# Fitting a Helical Minibinder to a Schistosome Lipid-Recognition Domain

How does a small bundle of helices get a grip on a patch of strands and loops? Every atom it covers must give up its water, and whatever replaces that water has to suit it in both shape and chemistry. That is our problem here, and our target is an MD-2-related lipid-recognition domain-containing protein from Schistosomatidae.

Here is the target: MVALWFVSLLLVCLVHSEPYRDCGSKVGKLHSLTVTPCDRIPCALYKGRNATVTIEFSTQETVKDGHISVHGVIAHVPVPFPLDNSKLCNFVSPVCPLTPSIENYTHTYSLYVSTSYPSISLTIRWELQDSSNEDIVCVEFPVQLI

And here is the starting minibinder: QVQFTPEEVAEYKRIGKIMVAFLGPDMFKEFVRKQVAAIAPNDTSETSRMFLFWLQMIDSGKFKELVQ

In silico complex, binder last:
Amino acid sequence: MVALWFVSLLLVCLVHSEPYRDCGSKVGKLHSLTVTPCDRIPCALYKGRNATVTIEFSTQETVKDGHISVHGVIAHVPVPFPLDNSKLCNFVSPVCPLTPSIENYTHTYSLYVSTSYPSISLTIRWELQDSSNEDIVCVEFPVQLI
Amino acid sequence: QVQFTPEEVAEYKRIGKIMVAFLGPDMFKEFVRKQVAAIAPNDTSETSRMFLFWLQMIDSGKFKELVQ
Repeated sequence: MVALWFVSLLLVCLVHSEPYRDCGSKVGKLHSLTVTPCDRIPCALYKGRNATVTIEFSTQETVKDGHISVHGVIAHVPVPFPLDNSKLCNFVSPVCPLTPSIENYTHTYSLYVSTSYPSISLTIRWELQDSSNEDIVCVEFPVQLI
Repeated sequence: QVQFTPEEVAEYKRIGKIMVAFLGPDMFKEFVRKQVAAIAPNDTSETSRMFLFWLQMIDSGKFKELVQ
């Protein structure tokens, strides 16, 4: 068990994990991002299928309400990607209100990738925001649409 | 009327087709007009030039050239 953890750490050092960056987390702290499925790096999003984003994070303030904001960055332009449901509290565990006493929250959201989208590479900007539109978490990560 | 090089025309059309595919025609036109309205005076950035190119295509009746 411990040896498997050491092997995993070595693999991260030798093989690039899903590249992501913090783009302005303010109210909270970004712990990690996972995109599922991910059969290559950068992760491929398959048209006509769902892709799941999982964000581990914490908050420095109590958040009773919030929303999710997603953009596709194309030629340096953040293009809004509308969500069917952008209520943060519907997509987080443990449940809202978010409190600083909980060390980790998990945000999980499944996106349908439209068959009408072009086959391109782009950067996704994924923001979890409080009711004042301040970023709890801001993460950017590259994807390939195929 | 703002002038564009042949290289700019080719690249901005290529990107424009991608943007129209993502947004659809109506939302793309609305997005372009909103972005151009927000361009600061004396902005000479590549991004602003690209939005001005798309607006010119829309207003001159050439929008069809951005649809695949």

Every structure and binding outcome I describe is predicted by a model, not measured.

The site combines target strand residues such as I74, V77, V79, P80 and I120 with loop residues such as A75, Y117 and P118. The binder has 68 residues, so any higher number belongs to the target. Each round mutates the best design so far, which I call the parent sequence.

## Helix 1 and the target's strands

Round 1 tries I15T+I18G+F22N+M50Y. In the parent sequence, I15 and M50 rest on target A75, I18 on I120, and F22 on I74, Y117 and P118. The binder carrying these mutations is predicted to underperform its parent by a wide margin. The model cannot place it reliably, plausibly because three nonpolar side chains leave one face of helix 1 together.

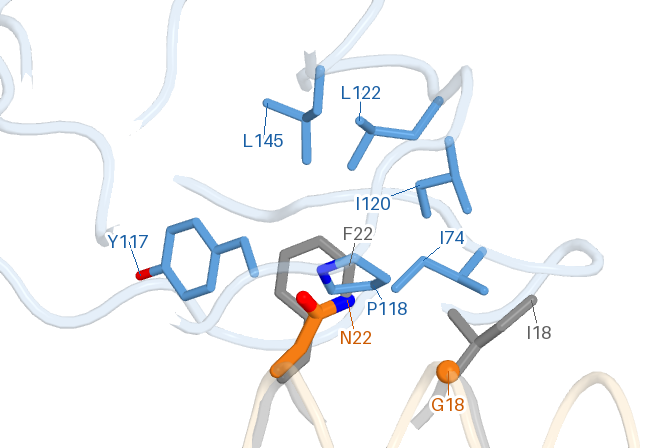
F22N and I18G are overlaid on the earlier pose near target I74, Y117, P118 and I120, with old side chains gray, new ones orange and target residues blue. Each close-up shows one of several predicted models, with close polar atoms joined by dashes; the description keeps to bonds found in a majority of the models.

Round 2 is I18K+F22N+F51Y, changing two of those positions along with F51, which lies against target V77. The variant's predicted affinity sinks far below the parent's. Again there is no trustworthy pose; lysine and asparagine may be too costly to strip of water against this nonpolar surface.

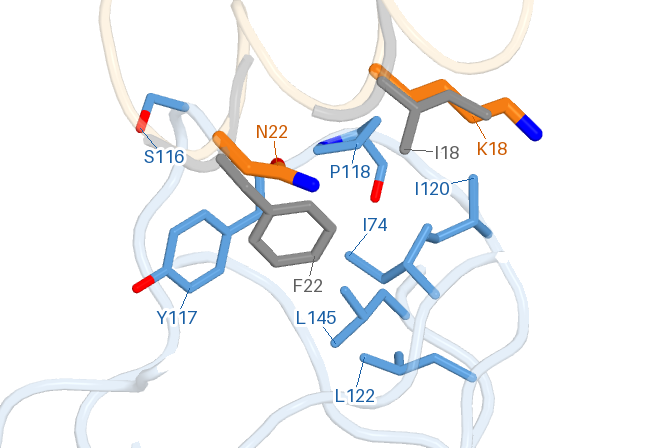
F22N and I18K are overlaid on the earlier pose beside target I74, Y117 and I120.

In round 3, I18Q+A21E+F22L alters the residues covering target I74, Y117, P118 and I120, with A21 sitting on P118. Incorporating these mutations is expected to reduce affinity. The pose is uncertain, so we can only suspect that glutamine and glutamate suit this patch poorly.

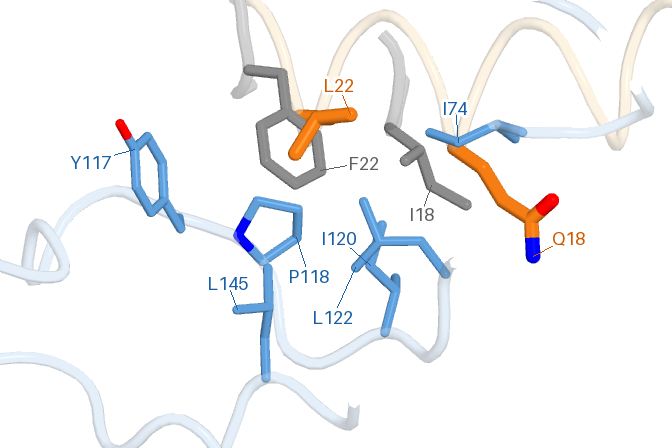
F22L and I18Q appear with target I74, Y117, P118 and I120.

Round 4 brings I18M+F22Y+L23V+F51M, at positions touching target I120, the I74/Y117/P118 cluster, V79 and V77, respectively. Benchmarked against the parent sequence, it ranks far lower for predicted binding. No dependable pose emerges although the replacements are largely hydrophobic, which suggests that shape matters too.

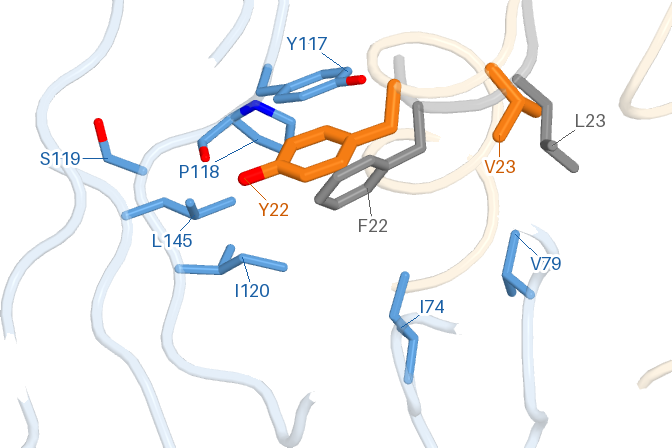
F22Y and L23V are overlaid on the earlier pose near target I74, V79 and Y117.

Round 5, F22V+L23M+F31R, changes F22 on its cluster, L23 on target V79, and helix 2's F31 on V77 and P80. Swapped into the parent sequence, these mutations impair modelled binding. The placement is unreliable, but a charge against valine and proline is one plausible cost.

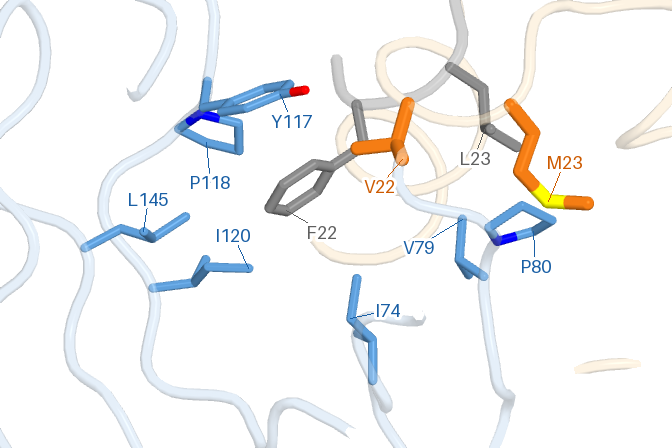
F22V and L23M appear with target I74, V79, P80 and Y117.

## Helices 1 and 2 around target V79 and P80

Round 6 is M27R+F31W. M27 has no lasting target contact, while F31 covers V77 and P80. For this variant, predicted affinity improves, and it becomes the parent sequence. W31 spans target V77, V79 and P80, R27 leans on P82, and L23 now reaches P80. The broader ring probably covers the strand more fully, though either mutation could contribute.

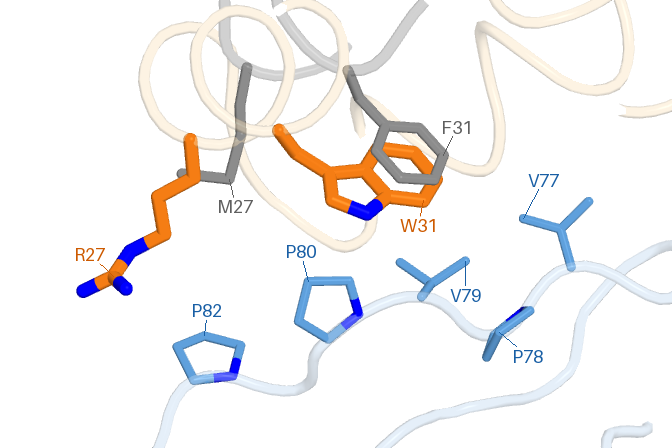
F31W and M27R appear with target V77, V79, P80 and P82.

Round 7 tries I18M+F22I+F51W. In the new parent sequence, I18 meets target I74, F22 meets V79, F81 and Y117, and F51 remains on V77. This binder is predicted to underperform its parent badly. With no reliable pose, contacts cannot tell us why.

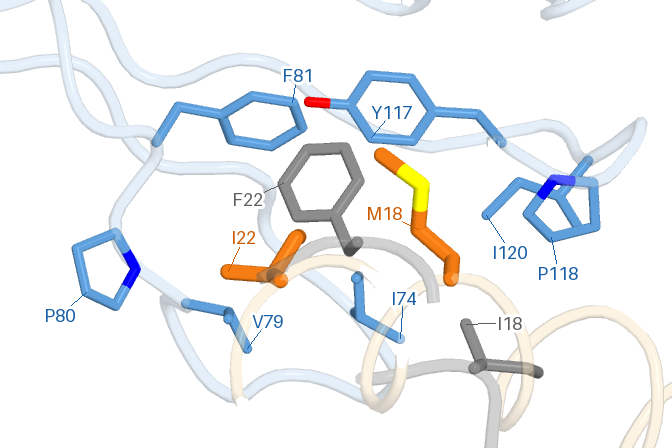
F22I and I18M appear with target I74, V79, F81 and Y117.

Round 8 is M19F+F22L+R27E. M19 touches target I74 and V79, F22 touches V79, F81 and Y117, and R27 touches P82. The variant's computed affinity falls below the parent's. F19 adds V77 and L22 settles on Y117 and P118, but E27 lets go of P82 and I18 loses I74. Those losses may outweigh the gain.

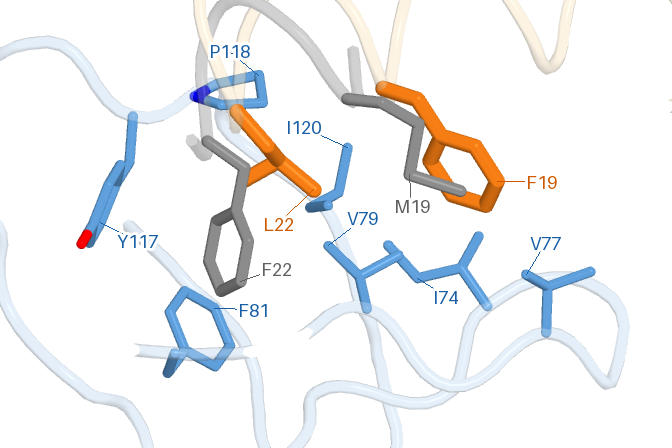
F22L and M19F appear with target I74, V77, V79 and Y117.

Round 9, I15L+W31F+M50L, changes I15 on target A75, W31 on V77, V79 and P80, and M50, which grazes V77. Incorporating it is predicted to reduce affinity. Each replacement keeps its partners, yet L23 slips off P80. Perhaps tryptophan helps to seat that neighbor.

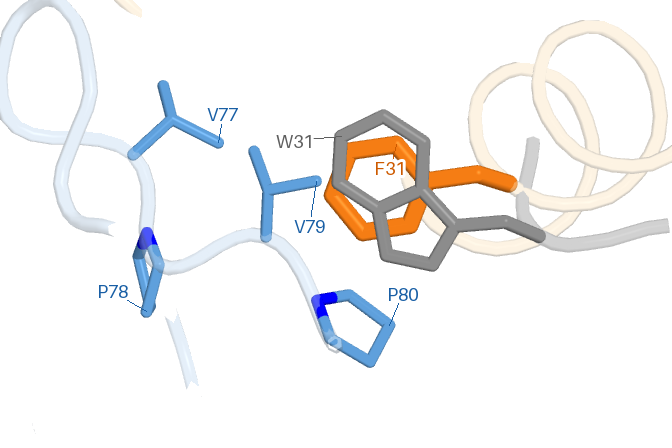
W31F appears with target V77, P78, V79 and P80.

Round 10 pairs F22I+L23F, where F22 contacts target V79, F81 and Y117, and L23 contacts V79 and P80. Against the parent sequence, it ranks far lower for modelled binding. The model finds no convincing placement; isoleucine's branch near the backbone, or the extra bulk at 23, may spoil the fit.

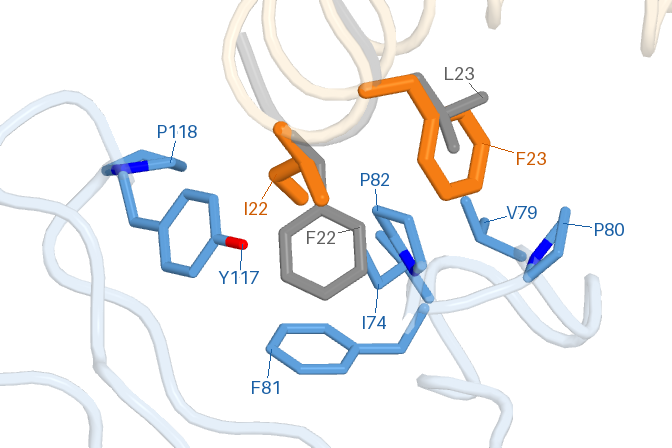
F22I and L23F are overlaid on the earlier pose near target V79, P80, F81 and Y117.

Round 11 makes I18V+F22N+R27M+F51L, at residues resting on target I74, the V79/F81/Y117 patch, P82 and V77. Placed in the parent sequence, these mutations severely impair predicted binding and leave the pose unresolved. Every variant with N22 has fared very poorly, hinting that an amide is unwelcome there, though it never comes alone.

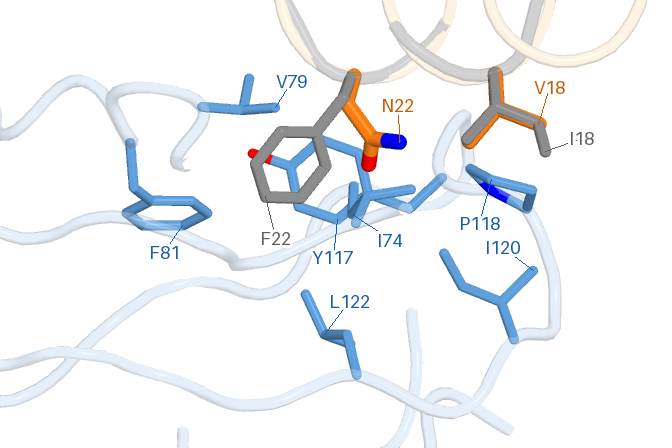
F22N and I18V are overlaid on the earlier pose near target I74, V79, F81 and Y117.

Round 12 is R27M+W31F+A40D+L55A. R27 sits on target P82 and W31 on V77, V79 and P80, while A40 and L55 make no stable contact. Modelled affinity declines. M27 and F31 retain those partners, but L23 again loses P80. That echo of round 9 points toward W31F without isolating it.

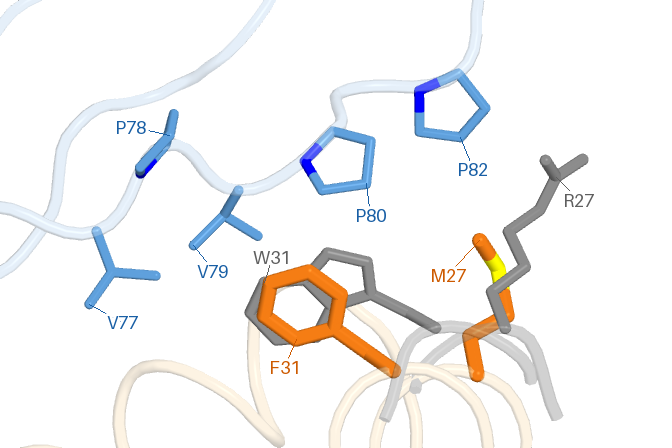
W31F and R27M appear with target V77, V79, P80 and P82.

## The target loops at A75 and P118

Round 13 combines I15L+F22L, with I15 starting on target A75 and F22 on V79, F81 and Y117. The binder carrying both is predicted to outperform its parent, and we carry it forward. L15 keeps A75, L22 contacts F81, Y117 and P118, and I18 eases off I74. Leucine favors helices and may fit these loops well. Both mutations appeared earlier in losing combinations, so a failed group does not condemn each member.

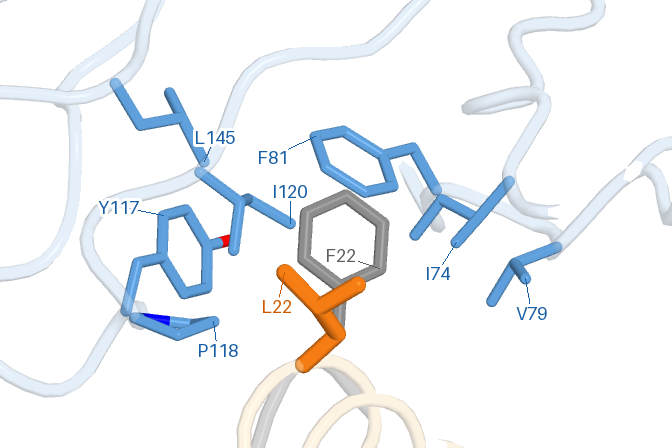
F22L appears with target F81, Y117 and P118.

Round 14 is M19I+E46R+T47L. M19 lies on target I74 and V79; in helix 3, E46 has no regular partner and T47 just brushes V77. Predicted affinity rises above the parent's, giving us a new parent sequence. R46 donates a hydrogen bond to the backbone of target A75, and L47 presses against V77. I19 keeps only V79, and F51 leaves V77. The added polar anchor and leucine packing plausibly repay those losses.

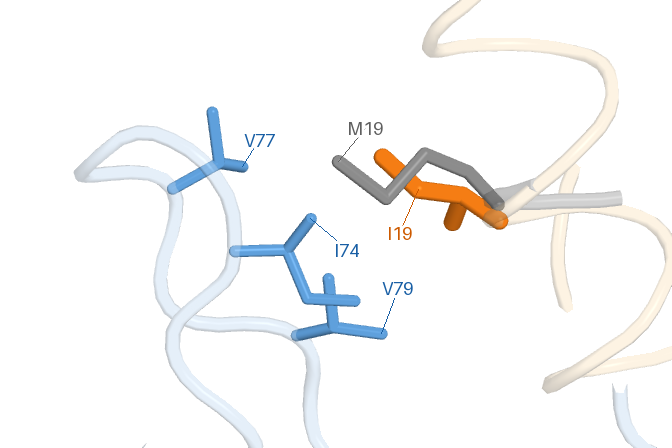
M19I appears with target I74, V77 and V79.

Round 15 tries I18V+L22K+W31F. I18 now skims target I74, P118 and I120, L22 rests on Y117 and P118, and W31 covers V77, V79 and P80. Incorporating these mutations is expected to reduce affinity sharply. No credible pose remains, perhaps because a charge at 22 compounds the smaller ring at 31.

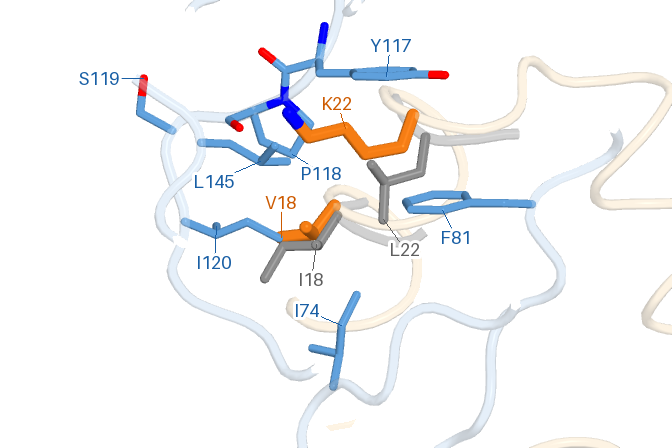
L22K and I18V are overlaid on the earlier pose near target I74, Y117, P118 and I120.

## Helix 3 and its neighbors around target V77

Round 16, L22V+L47K, replaces the leucine on target Y117 and P118 and the leucine on V77. Compared with the parent sequence, it ranks far lower for computed binding. V22 touches F81 and P118 but loses Y117, K47 only grazes P78, and R46's hydrogen bond disappears. One reading is that L47 both covers V77 and positions the adjacent arginine.

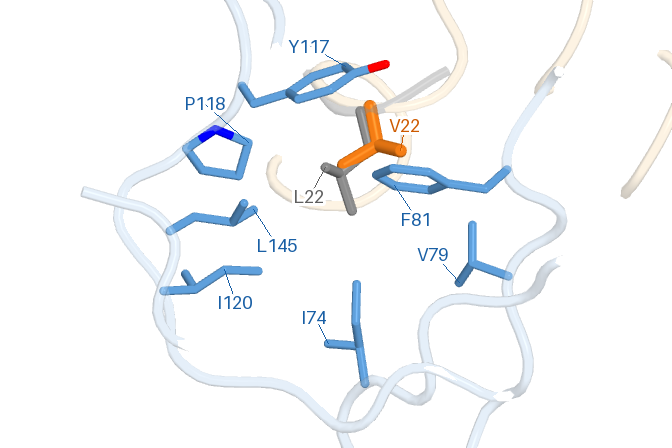
L22V appears with target F81, Y117 and P118.

Round 17 is E7A+R27L+M50L+F51Y. R27 contacts target P82 and M50 now contacts V77, while E7 and F51 have no consistent partners. Swapped into the parent sequence, these mutations boost predicted binding, and all four are kept. A7 stays clear of the target, and the others touch it lightly: L27 at P82, L50 at V77, and Y51 at V77 and P78. L47 gains P78, which may help, but the contacts do not fully explain the result.

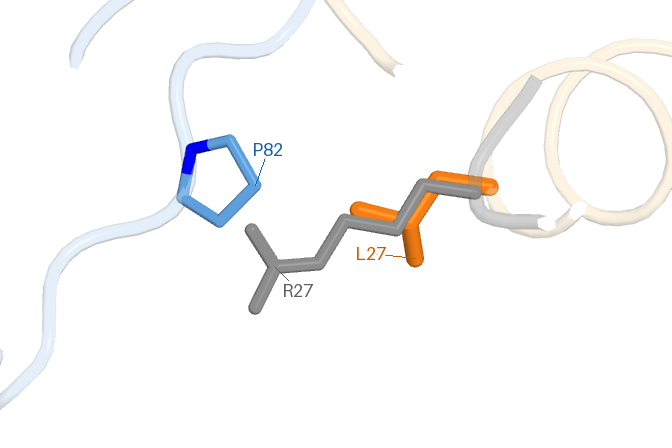
R27L appears with target P82.

Round 18 makes A10E+Q35E+W54F. Of these, only W54 steadily touches the target, at V77. Predicted affinity holds about steady, and the parent sequence stays. None of the new residues makes a lasting contact, but L50 closes onto V77, possibly compensating for the tryptophan.

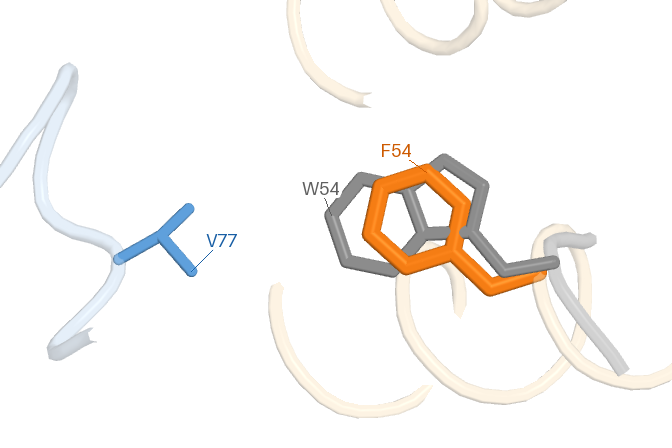
W54F appears with target V77.

Round 19 is L15A+I18V. L15 rests on target A75, while I18 lightly touches I74, P118 and I120. This binder is predicted to fall far short of its parent. A15 scarcely reaches A75, although V18 settles against I74 and I120, and I19 gains I74. Those additions apparently cannot replace leucine's cover over A75.

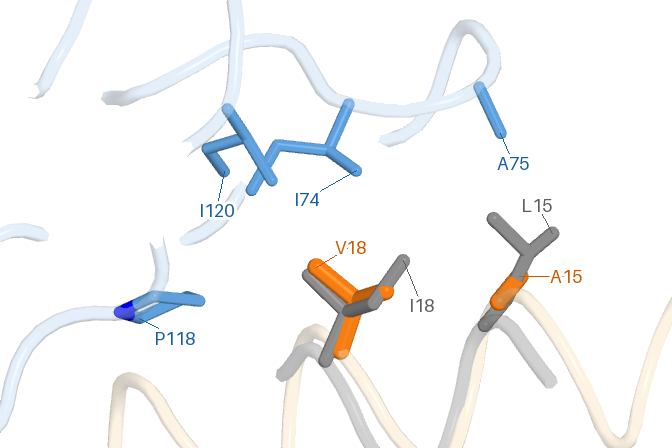
I18V and L15A appear with target I74, A75, P118 and I120.

## The whole interface

The best design comes from round 17 and ranks far above the start in predicted binding. It carries E7A+I15L+M19I+F22L+M27L+F31W+E46R+T47L+M50L+F51Y, and its interface is modelled with confidence.

Here is its sequence: QVQFTPAEVAEYKRLGKIIVALLGPDLFKEWVRKQVAAIAPNDTSRLSRLYLFWLQMIDSGKFKELVQ

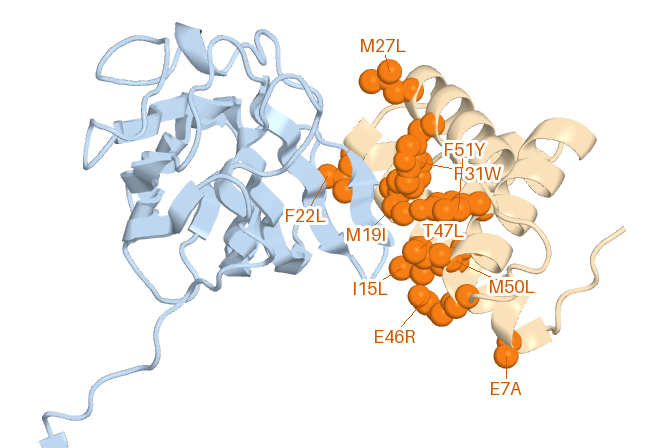
The final complex has the target in pale blue, the binder in pale orange, and side chains that differ from the start as orange spheres.

So what does this target want? The predictions favor a closely fitted nonpolar face with one polar anchor, bearing in mind that no mutation was tested alone. On binder helix 1, that means leucine at 15 over target A75, isoleucine at 19 on V79, alanine at 21 on P118, leucine at 22 on Y117 and P118, and leucine at 23 on V79 and P80. Helix 2 supplies a broad tryptophan at 31 across V77, V79 and P80. Helix 3 adds arginine at 46 for the A75 backbone and leucine at 47 for V77 and P78. W54 also meets V77, but appears replaceable by phenylalanine.

The predictions disfavor combinations that put polar or beta-branched side chains at 22, shrink 15, return 31 to phenylalanine, or place a charge at 31 or 47. Charge seems best kept away from the interface, as at 10 and 35, or aimed at a polar partner, as at 46.